# A nanobody against a PTS EIIA type-4 domain

The starting design is a 113-residue nanobody that sits against a largely helical surface of its target, a PTS EIIA type-4 domain-containing protein from Bacillota. Every structure and binding effect described here is inferred by computation rather than observed.

Target sequence: MKYVVMVSHGEFAPGLHSAVKMMTGDRDDVLSTSLKADMSADEFAANFKELVKDLKAGEDQVILLADILSGSPFTNALSVLDEKGMLEDSLVIAGMNMPLAITAVLMKDNFDDLSVLKDTLLSEGKAGLTEFVVANNDDEDDL

Starting design: EVQLVESGGGVVQPGGSLRLSCVASRITVSDKYMAWYRQTPGNQRDWLATIIRSGLTAYADSVKGRFTVSRDNAKNTVYLQMNSLRPEDTALYYCRDIFSDYWGQGTLVTVSS

The predicted pose of the binder on its target:
Amino acid sequence: MKYVVMVSHGEFAPGLHSAVKMMTGDRDDVLSTSLKADMSADEFAANFKELVKDLKAGEDQVILLADILSGSPFTNALSVLDEKGMLEDSLVIAGMNMPLAITAVLMKDNFDDLSVLKDTLLSEGKAGLTEFVVANNDDEDDL
Amino acid sequence: EVQLVESGGGVVQPGGSLRLSCVASRITVSDKYMAWYRQTPGNQRDWLATIIRSGLTAYADSVKGRFTVSRDNAKNTVYLQMNSLRPEDTALYYCRDIFSDYWGQGTLVTVSS
């Protein structure tokens, strides 16, 4: 089974997970955890290990979404997945946002090859980062 | 205001087919993640199918192979082709832009002998 797992500093991953639930409903295959301000990296790693404890290499795959490349949540999540023998079959993306996360949840089971999914996730995530520009004309702009 | 108007629901026998339509106004469906949901009384709305901006589609396991989401950008319309209908497909069907809080009115599908 494919799992979307969101990790971050602070409340970002749980917050993003909460927003994703509003759009996709509750799902057992969508998980999140975070490094809180009063938490050590070792505590985060233990929490992440508990979160993914029942996932099995060769049976399950992880789509890991992180807030920032090479941050502590990112690095420790990779180490735990590597210990489980799951990292090589994982898709790992940093810089997550809501369009990227929702697309991952909705589309993951329609791809056997995560490399095709990766291209879609990056495209939708980048497209979600856009400037709103107020039009100078009175024409029918969506504001 | 955004409006989504679902239509095409009705009564059909098991094994039959229906095509639902969702006509949108004040949004462009090709710029959105358009999705179909259904709801039975006393339950939450269940996600069924999505078509994303690129035209790629995704389906819930319960409908994969039987239902097809598509769109006609010139008519600003999203469709749900439902084949091999079963009694458990009886529900109120909604279309939605996933990133918005707006739901359409829904269209009722009843599958019974």

Numbering is sequential along each chain, not an antibody scheme. The binder's Tyr33, Ile52 and Arg53 gather around target Glu124, while its Leu56 and Ala58 rest on Thr120 and Met107. In CDR3, Ile98 covers target Met23, and Phe99 lies against Pro99 and Ile102. From the framework, Trp47 meets target Leu106, and Tyr37 and Lys64 hydrogen-bond to the backbones of Met23 and Asp109, respectively.

Each design is compared with the parent sequence, the best so far, which is initially the starting design.

## CDR2 and the neighboring loops

Is the T57V, A58V design better, worse or a tie? Far worse, by prediction. In the parent sequence, binder Thr57 grazes target Met107 and Asn110, and Ala58 nestles against Met107. The variant finds no reliable pose. A branched valine may crowd the alanine's space, though either substitution could be responsible.

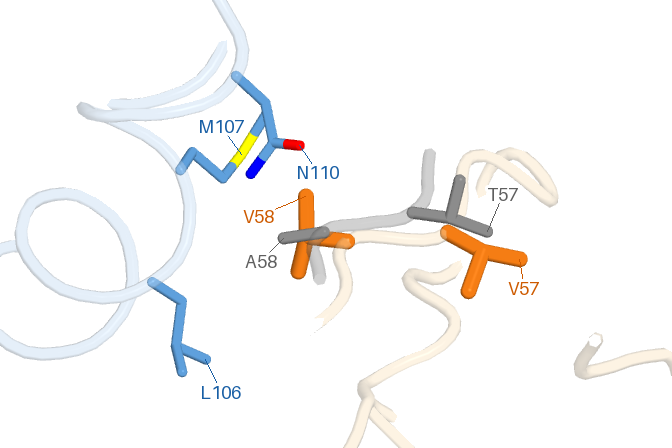
A58V and T57V near target Leu106, Met107 and Asn110, with old side chains gray, new ones orange and target residues blue. The close-ups each come from a single predicted structure, whose polar contacts are dashed; the description keeps to bonds found in a majority of the models.

Might S54G with I98W make a weaker binder? Yes, weaker in the model. Binder Ser54 only brushes target Glu124, whereas Ile98 rests on Met23. Tryptophan may be too bulky there, and glycine may loosen CDR2, but without a dependable pose both remain guesses.

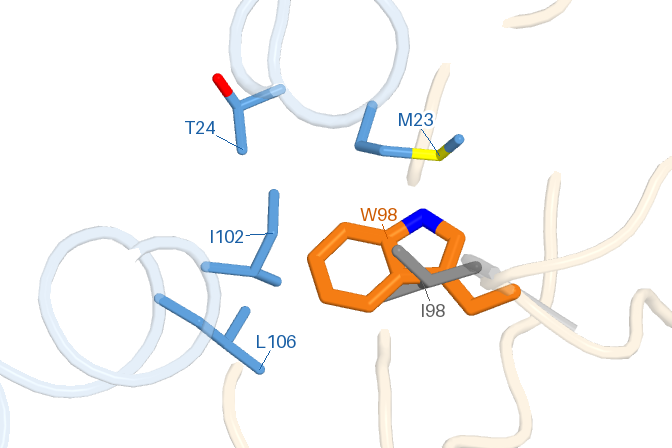
I98W beside target Met23, Thr24, Ile102 and Leu106.

Should we prioritize Y33F with L56K? There is no particular reason to, since predicted binding is about unchanged. Binder Phe33 still lies against target Thr103 and Glu124 but lacks tyrosine's hydrogen bonds to them. Position 56 moves from Thr120 to Phe111. Those hydrogen bonds seem dispensable, unless the lysine compensates. The parent sequence stays.

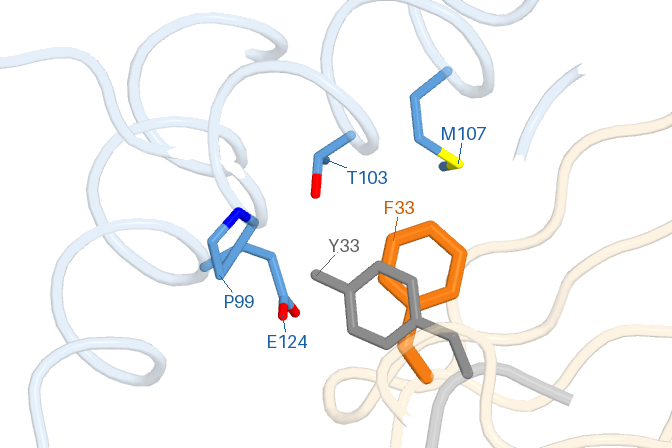
Y33F beside target Pro99, Thr103, Met107 and Glu124.

Suppose we swap in A58H and Y59N: is that an upgrade? No, a large predicted downgrade, with no trustworthy pose. Binder Ala58 sits on target Met107, and Tyr59 lightly touches Asn110. Enlarging residue 58 again accompanies a lost pose, suggesting limited room, although neither design changes it alone.

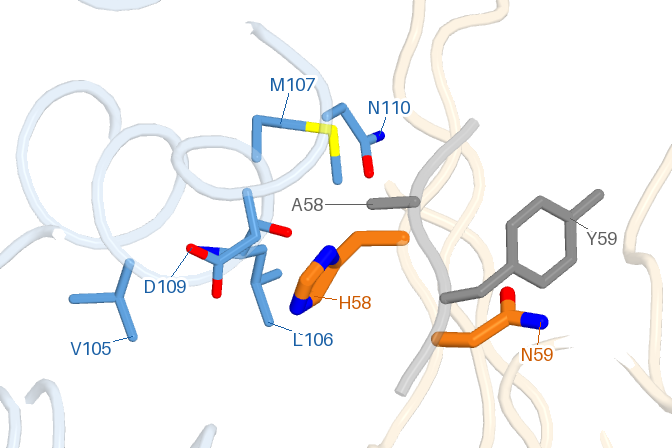
A58H and Y59N near target Leu106, Met107, Asp109 and Asn110.

## Around target Glu124

Where does Y33M with S54D fall: better, worse or level? It is computed to be far better. Binder Met33 gives up tyrosine's hydrogen bonds to target Thr103 and Glu124 and settles against Leu106. Asp54 makes no lasting contact, where serine skimmed Glu124.

Nearby, binder Arg53 gains hydrogen bonds to the side chain and backbone of target Ser123, Leu56 shifts from Thr120 to Phe111, and Ile52 leaves Glu124. A flexible methionine may let the loops reseat, but the credit belongs to the pair. Both substitutions enter the parent sequence.

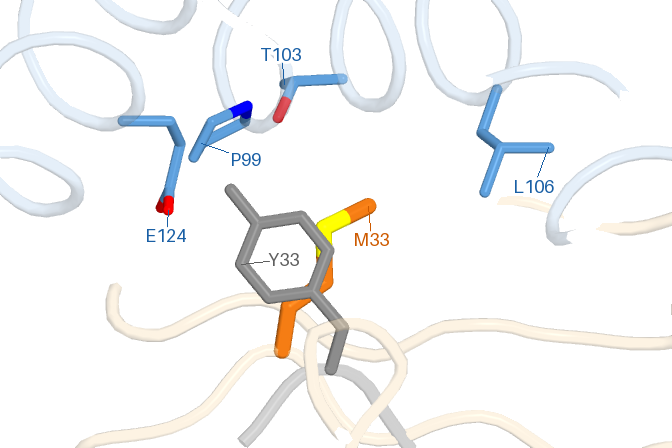
Y33M beside target Pro99, Thr103, Leu106 and Glu124.

Does combining I52F, T57P and F99I weaken binding? Yes, according to the prediction. Binder Phe52 extends isoleucine's contact with target Met107 to Thr103, Thr120 and Glu124, while Met33 moves from Leu106 to Pro99 and Glu124. However, Pro57 loses threonine's backbone hydrogen bond to Asn110, and Ile99 only grazes Pro99 and Ile102. These losses may outweigh the ring's wider reach.

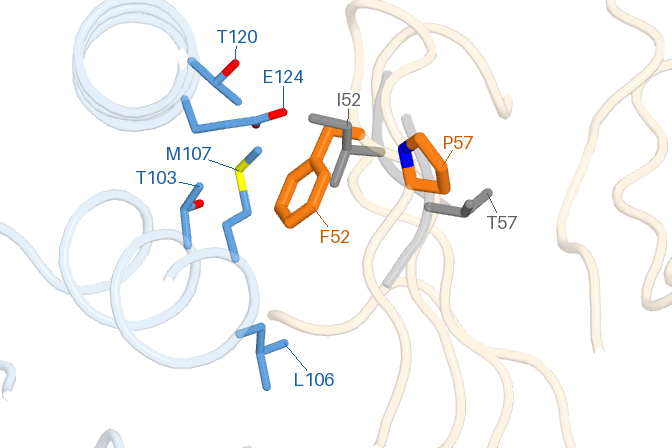
I52F and T57P near target Thr103, Met107, Thr120 and Glu124.

Does M33K with L56R deserve priority? No, expected binding falls sharply. Binder residue 33 leaves target Leu106 to form a salt bridge with Glu124, and Arg56 keeps leucine's contact with Phe111. A salt bridge looks attractive, but it may not repay the cost of stripping water from a charge in partly nonpolar surroundings.

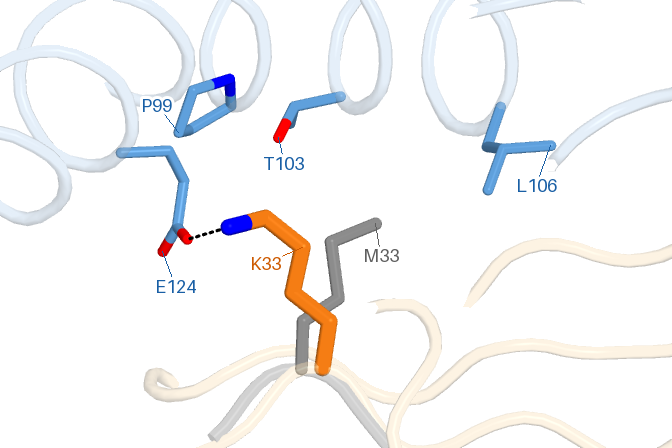
M33K beside target Pro99, Thr103, Leu106 and Glu124.

Would R26H, M33R and F99I together be an upgrade? No, a modelled downgrade. Binder His26 loses arginine's salt bridge to target Glu140, while Arg33 trades Leu106 for a salt bridge to Glu124. Ile99 retains phenylalanine's contacts with Pro99 and Ile102. Positive charge at 33 again appears unhelpful, though the loss at 26 may also matter.

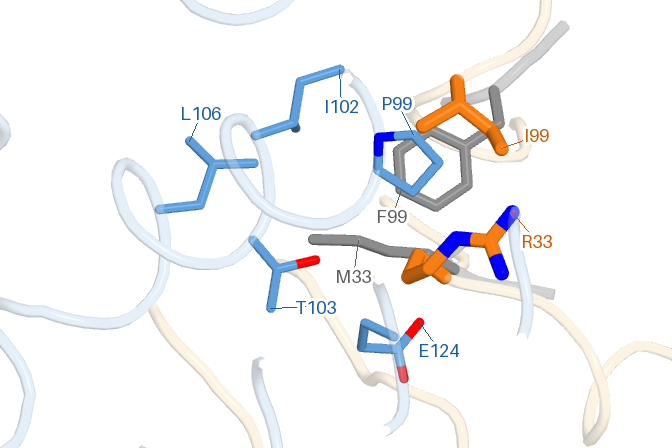
F99I and M33R near target Pro99, Ile102, Leu106 and Glu124.

## Position 52 and CDR3

How would you class I52F with D101P? The prediction says far worse. Binder Phe52 spreads from target Met107 onto Thr103 and Thr120, while Pro101 drops aspartate's faint touch on Met23. Binder Asp54 and Tyr59 gain hydrogen bonds, but Tyr37 loses its bond to the Met23 backbone and Met33 shifts from Leu106 to Glu124. A weakened hold around Met23 could explain the result.

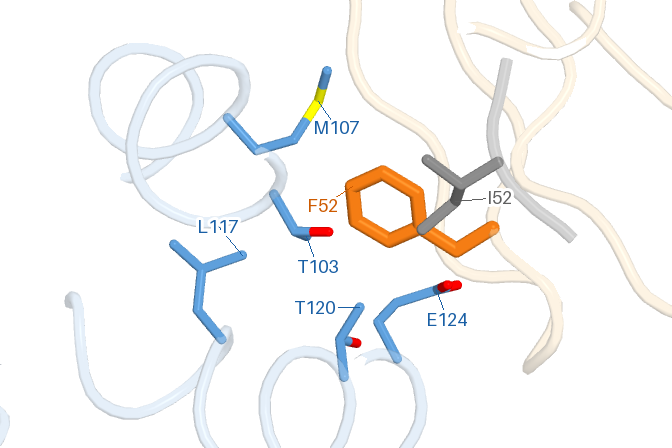
I52F beside target Thr103, Met107, Thr120 and Glu124.

Is the binder weaker with I52F, R96F and F99I? No, it is predicted to be stronger. Binder Phe52 spans target Thr103, Met107, Thr120 and Glu124. Phe96 sits firmly on Met23, which arginine hardly reached, and Ile99 keeps Pro99 while releasing Ile102. Binder Met33 moves from Leu106 to Glu124, where Arg53 adds a backbone hydrogen bond.

Aromatic rings suit methionine's greasy side chain. Since I52F and F99I also appear in losing designs, Phe96 may be what makes this combination work, though it is not tested alone. All three substitutions join the parent sequence.

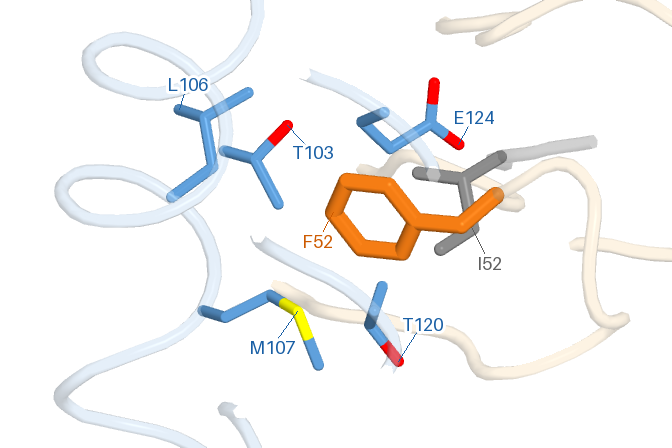
I52F in this design, beside target Thr103, Leu106, Met107, Thr120 and Glu124.

Should Y59T, I98E and D101F go high on our list? No, computed binding drops steeply. Binder Thr59 preserves the backbone hydrogen bond to target Asn110, and Phe101 reaches Met23 and Met98 where aspartate scarcely made contact. Glu98, however, loses isoleucine's close fit against Ile102. A carboxylate beside nonpolar Met23, Ile102 and Leu106 is a plausible liability.

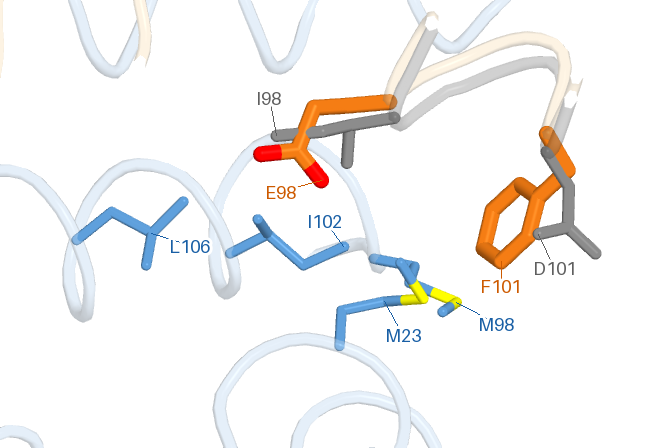
I98E and D101F near target Met23, Met98, Ile102 and Leu106.

Say we introduce D54E, L56W and F96I: have we upgraded? No, the model shows a large downgrade. Binder Trp56 keeps target Met107, adds Phe111 and Val116, and hydrogen-bonds to Thr120. Glu54 retains aspartate's hydrogen bond to Thr120 but not its snug fit. Meanwhile, Ile96 nearly lets go of Met23, and Phe52 loses Thr120 and Glu124. Extra bulk in CDR2 may displace more useful contacts.

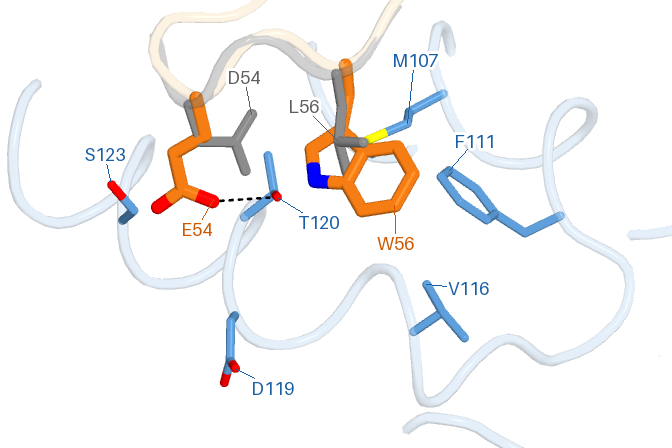
L56W and D54E near target Met107, Phe111, Val116 and Thr120.

Is S100G with D101P a gain, a loss or a tie? A predicted gain. Neither serine nor glycine at binder position 100 holds the target, and Pro101 gives up a marginal touch on Met23, so contacts do not explain it. Glycine and proline together may favor a suitable CDR3 turn; proline without the glycine fares badly in the earlier I52F design. Both substitutions pass into the parent sequence.

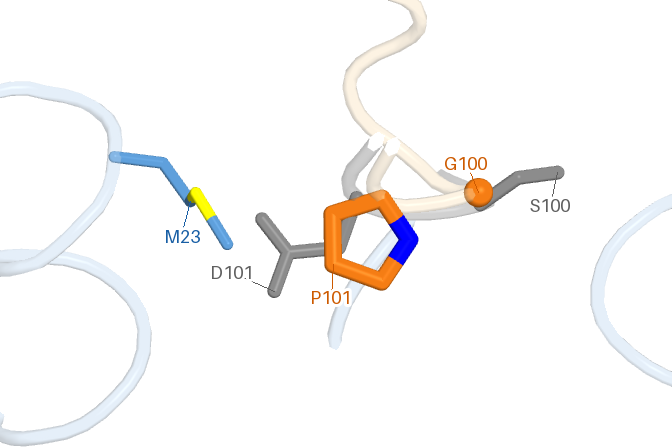
D101P and S100G near target Met23.

## Beside target Met107 and Thr120

Might L56N with I99V weaken the binder? Yes, weaker binding is expected. Binder Asn56 stays on target Met107 and adds a hydrogen bond to Thr120, while Val99 keeps isoleucine's contact with Pro99. But binder Arg53 loses its hydrogen bonds to Ser123. That loss, or reduced nonpolar surface, may outweigh the new bond.

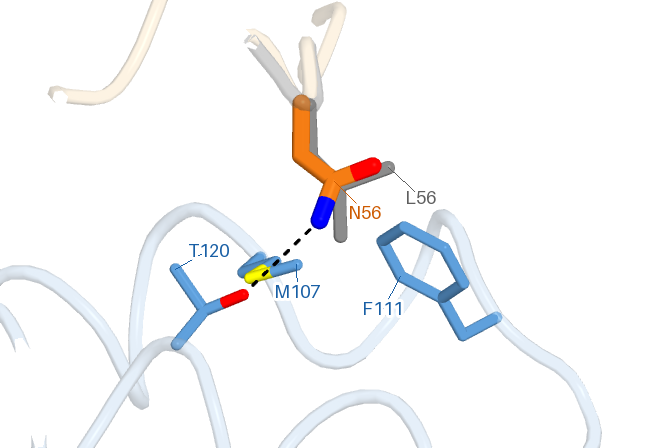
L56N beside target Met107, Phe111 and Thr120.

Is the D54A, L56G, T57P design one to make first? No, predicted binding falls a long way, and no convincing pose emerges. The substitutions remove the binder side chains that hold target Thr120 and Met107, and put proline next to Asn110 and Phe111. CDR2 probably loses both grip and shape.

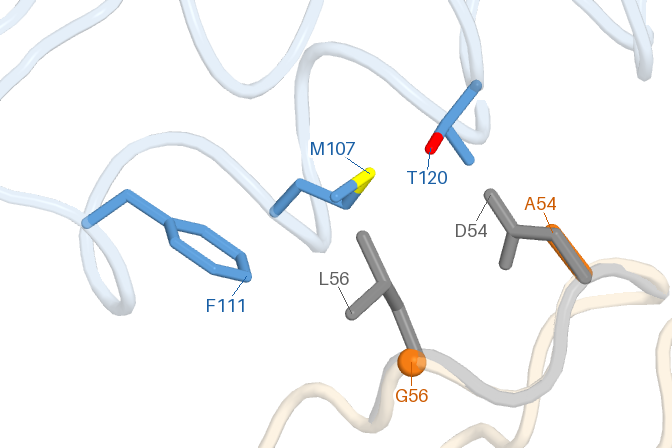
L56G and D54A laid onto the parent sequence's pose, near target Met107, Phe111 and Thr120.

Suppose F52I and F96R restore those starting residues: is that an upgrade? No, a large computed downgrade. Binder Ile52 keeps only target Met107, and Arg96 just skims Met23. Binder Asp54 also loses Thr120, and a regained salt bridge from Arg53 to Glu124 does not appear to compensate. This supports the phenylalanines as a pair without separating their contributions.

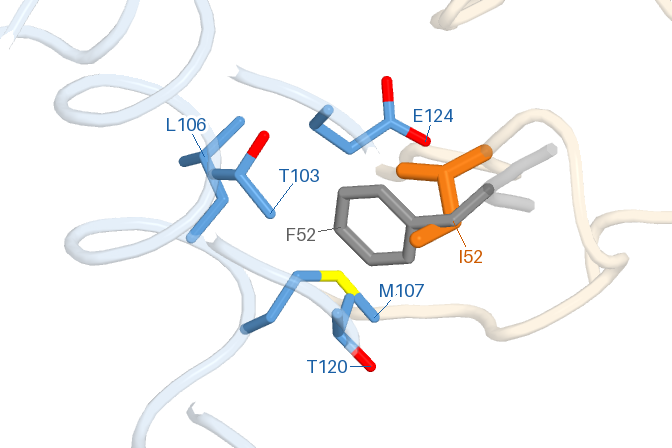
F52I beside target Thr103, Met107, Thr120 and Glu124.

Does F52Y with Y59D come out ahead, behind or level? Far behind, in the prediction. Binder Tyr52 touches the same target residues as phenylalanine, and Asp59 keeps the backbone hydrogen bond to Asn110. Binder Arg53 loses its bond to the Ser123 side chain, and Lys64 switches from Asp109 to Asn110. These modest shifts hardly explain so large a drop; a buried hydroxyl, or a new negative charge near target Asp109, might contribute.

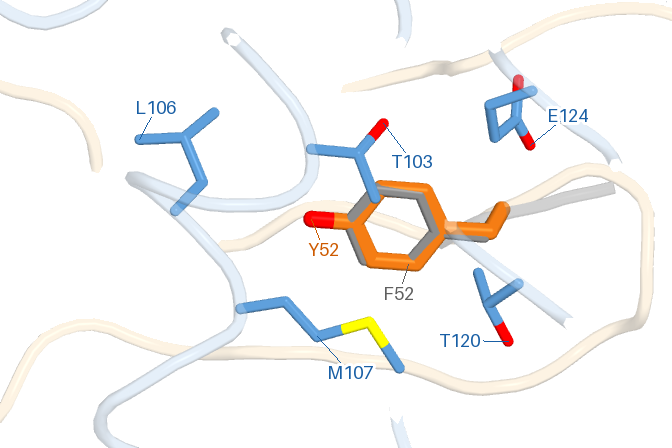
F52Y beside target Thr103, Met107, Thr120 and Glu124.

## The whole interface

The best design carries Y33M, I52F, S54D, R96F, F99I, S100G and D101P. It is predicted to bind far better than the starting design, with a confidently modelled interface.

Final design: EVQLVESGGGVVQPGGSLRLSCVASRITVSDKMMAWYRQTPGNQRDWLATIFRDGLTAYADSVKGRFTVSRDNAKNTVYLQMNSLRPEDTALYYCFDIIGPYWGQGTLVTVSS

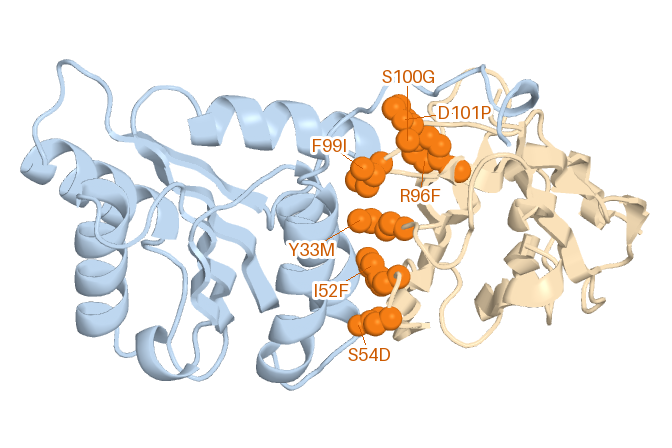
The final complex, with the target pale blue, the binder pale orange and side chains that differ from the start as orange spheres.

What does this target want from a binder? The predictions favor a nonpolar core: Phe52 across target Thr103, Met107, Thr120 and Glu124, with flexible, uncharged Met33 alongside, and Leu56 and a small Ala58 on Met107. They also favor Phe96 and Ile98 over target Met23, Ile99 on Pro99 and Trp47 on Leu106, with Gly100 and Pro101 possibly shaping CDR3.

Polar contacts complete the modelled interface. Binder Arg53 bonds to target Ser123 and Glu124, Asp54 to Thr120, and the backbone of Tyr59 to Asn110, while Tyr37 and Lys64 hold the target backbone at Met23 and Asp109.

Although substitutions are only ever tested in combination, the predictions argue against positive charge at binder position 33, a smaller or hydroxyl-bearing replacement for Phe52, proline at 57, anything larger at 58, and charge or great bulk at 98. They favor preserving the nonpolar fit and its neighboring hydrogen bonds over adding a salt bridge or a bigger side chain at their expense.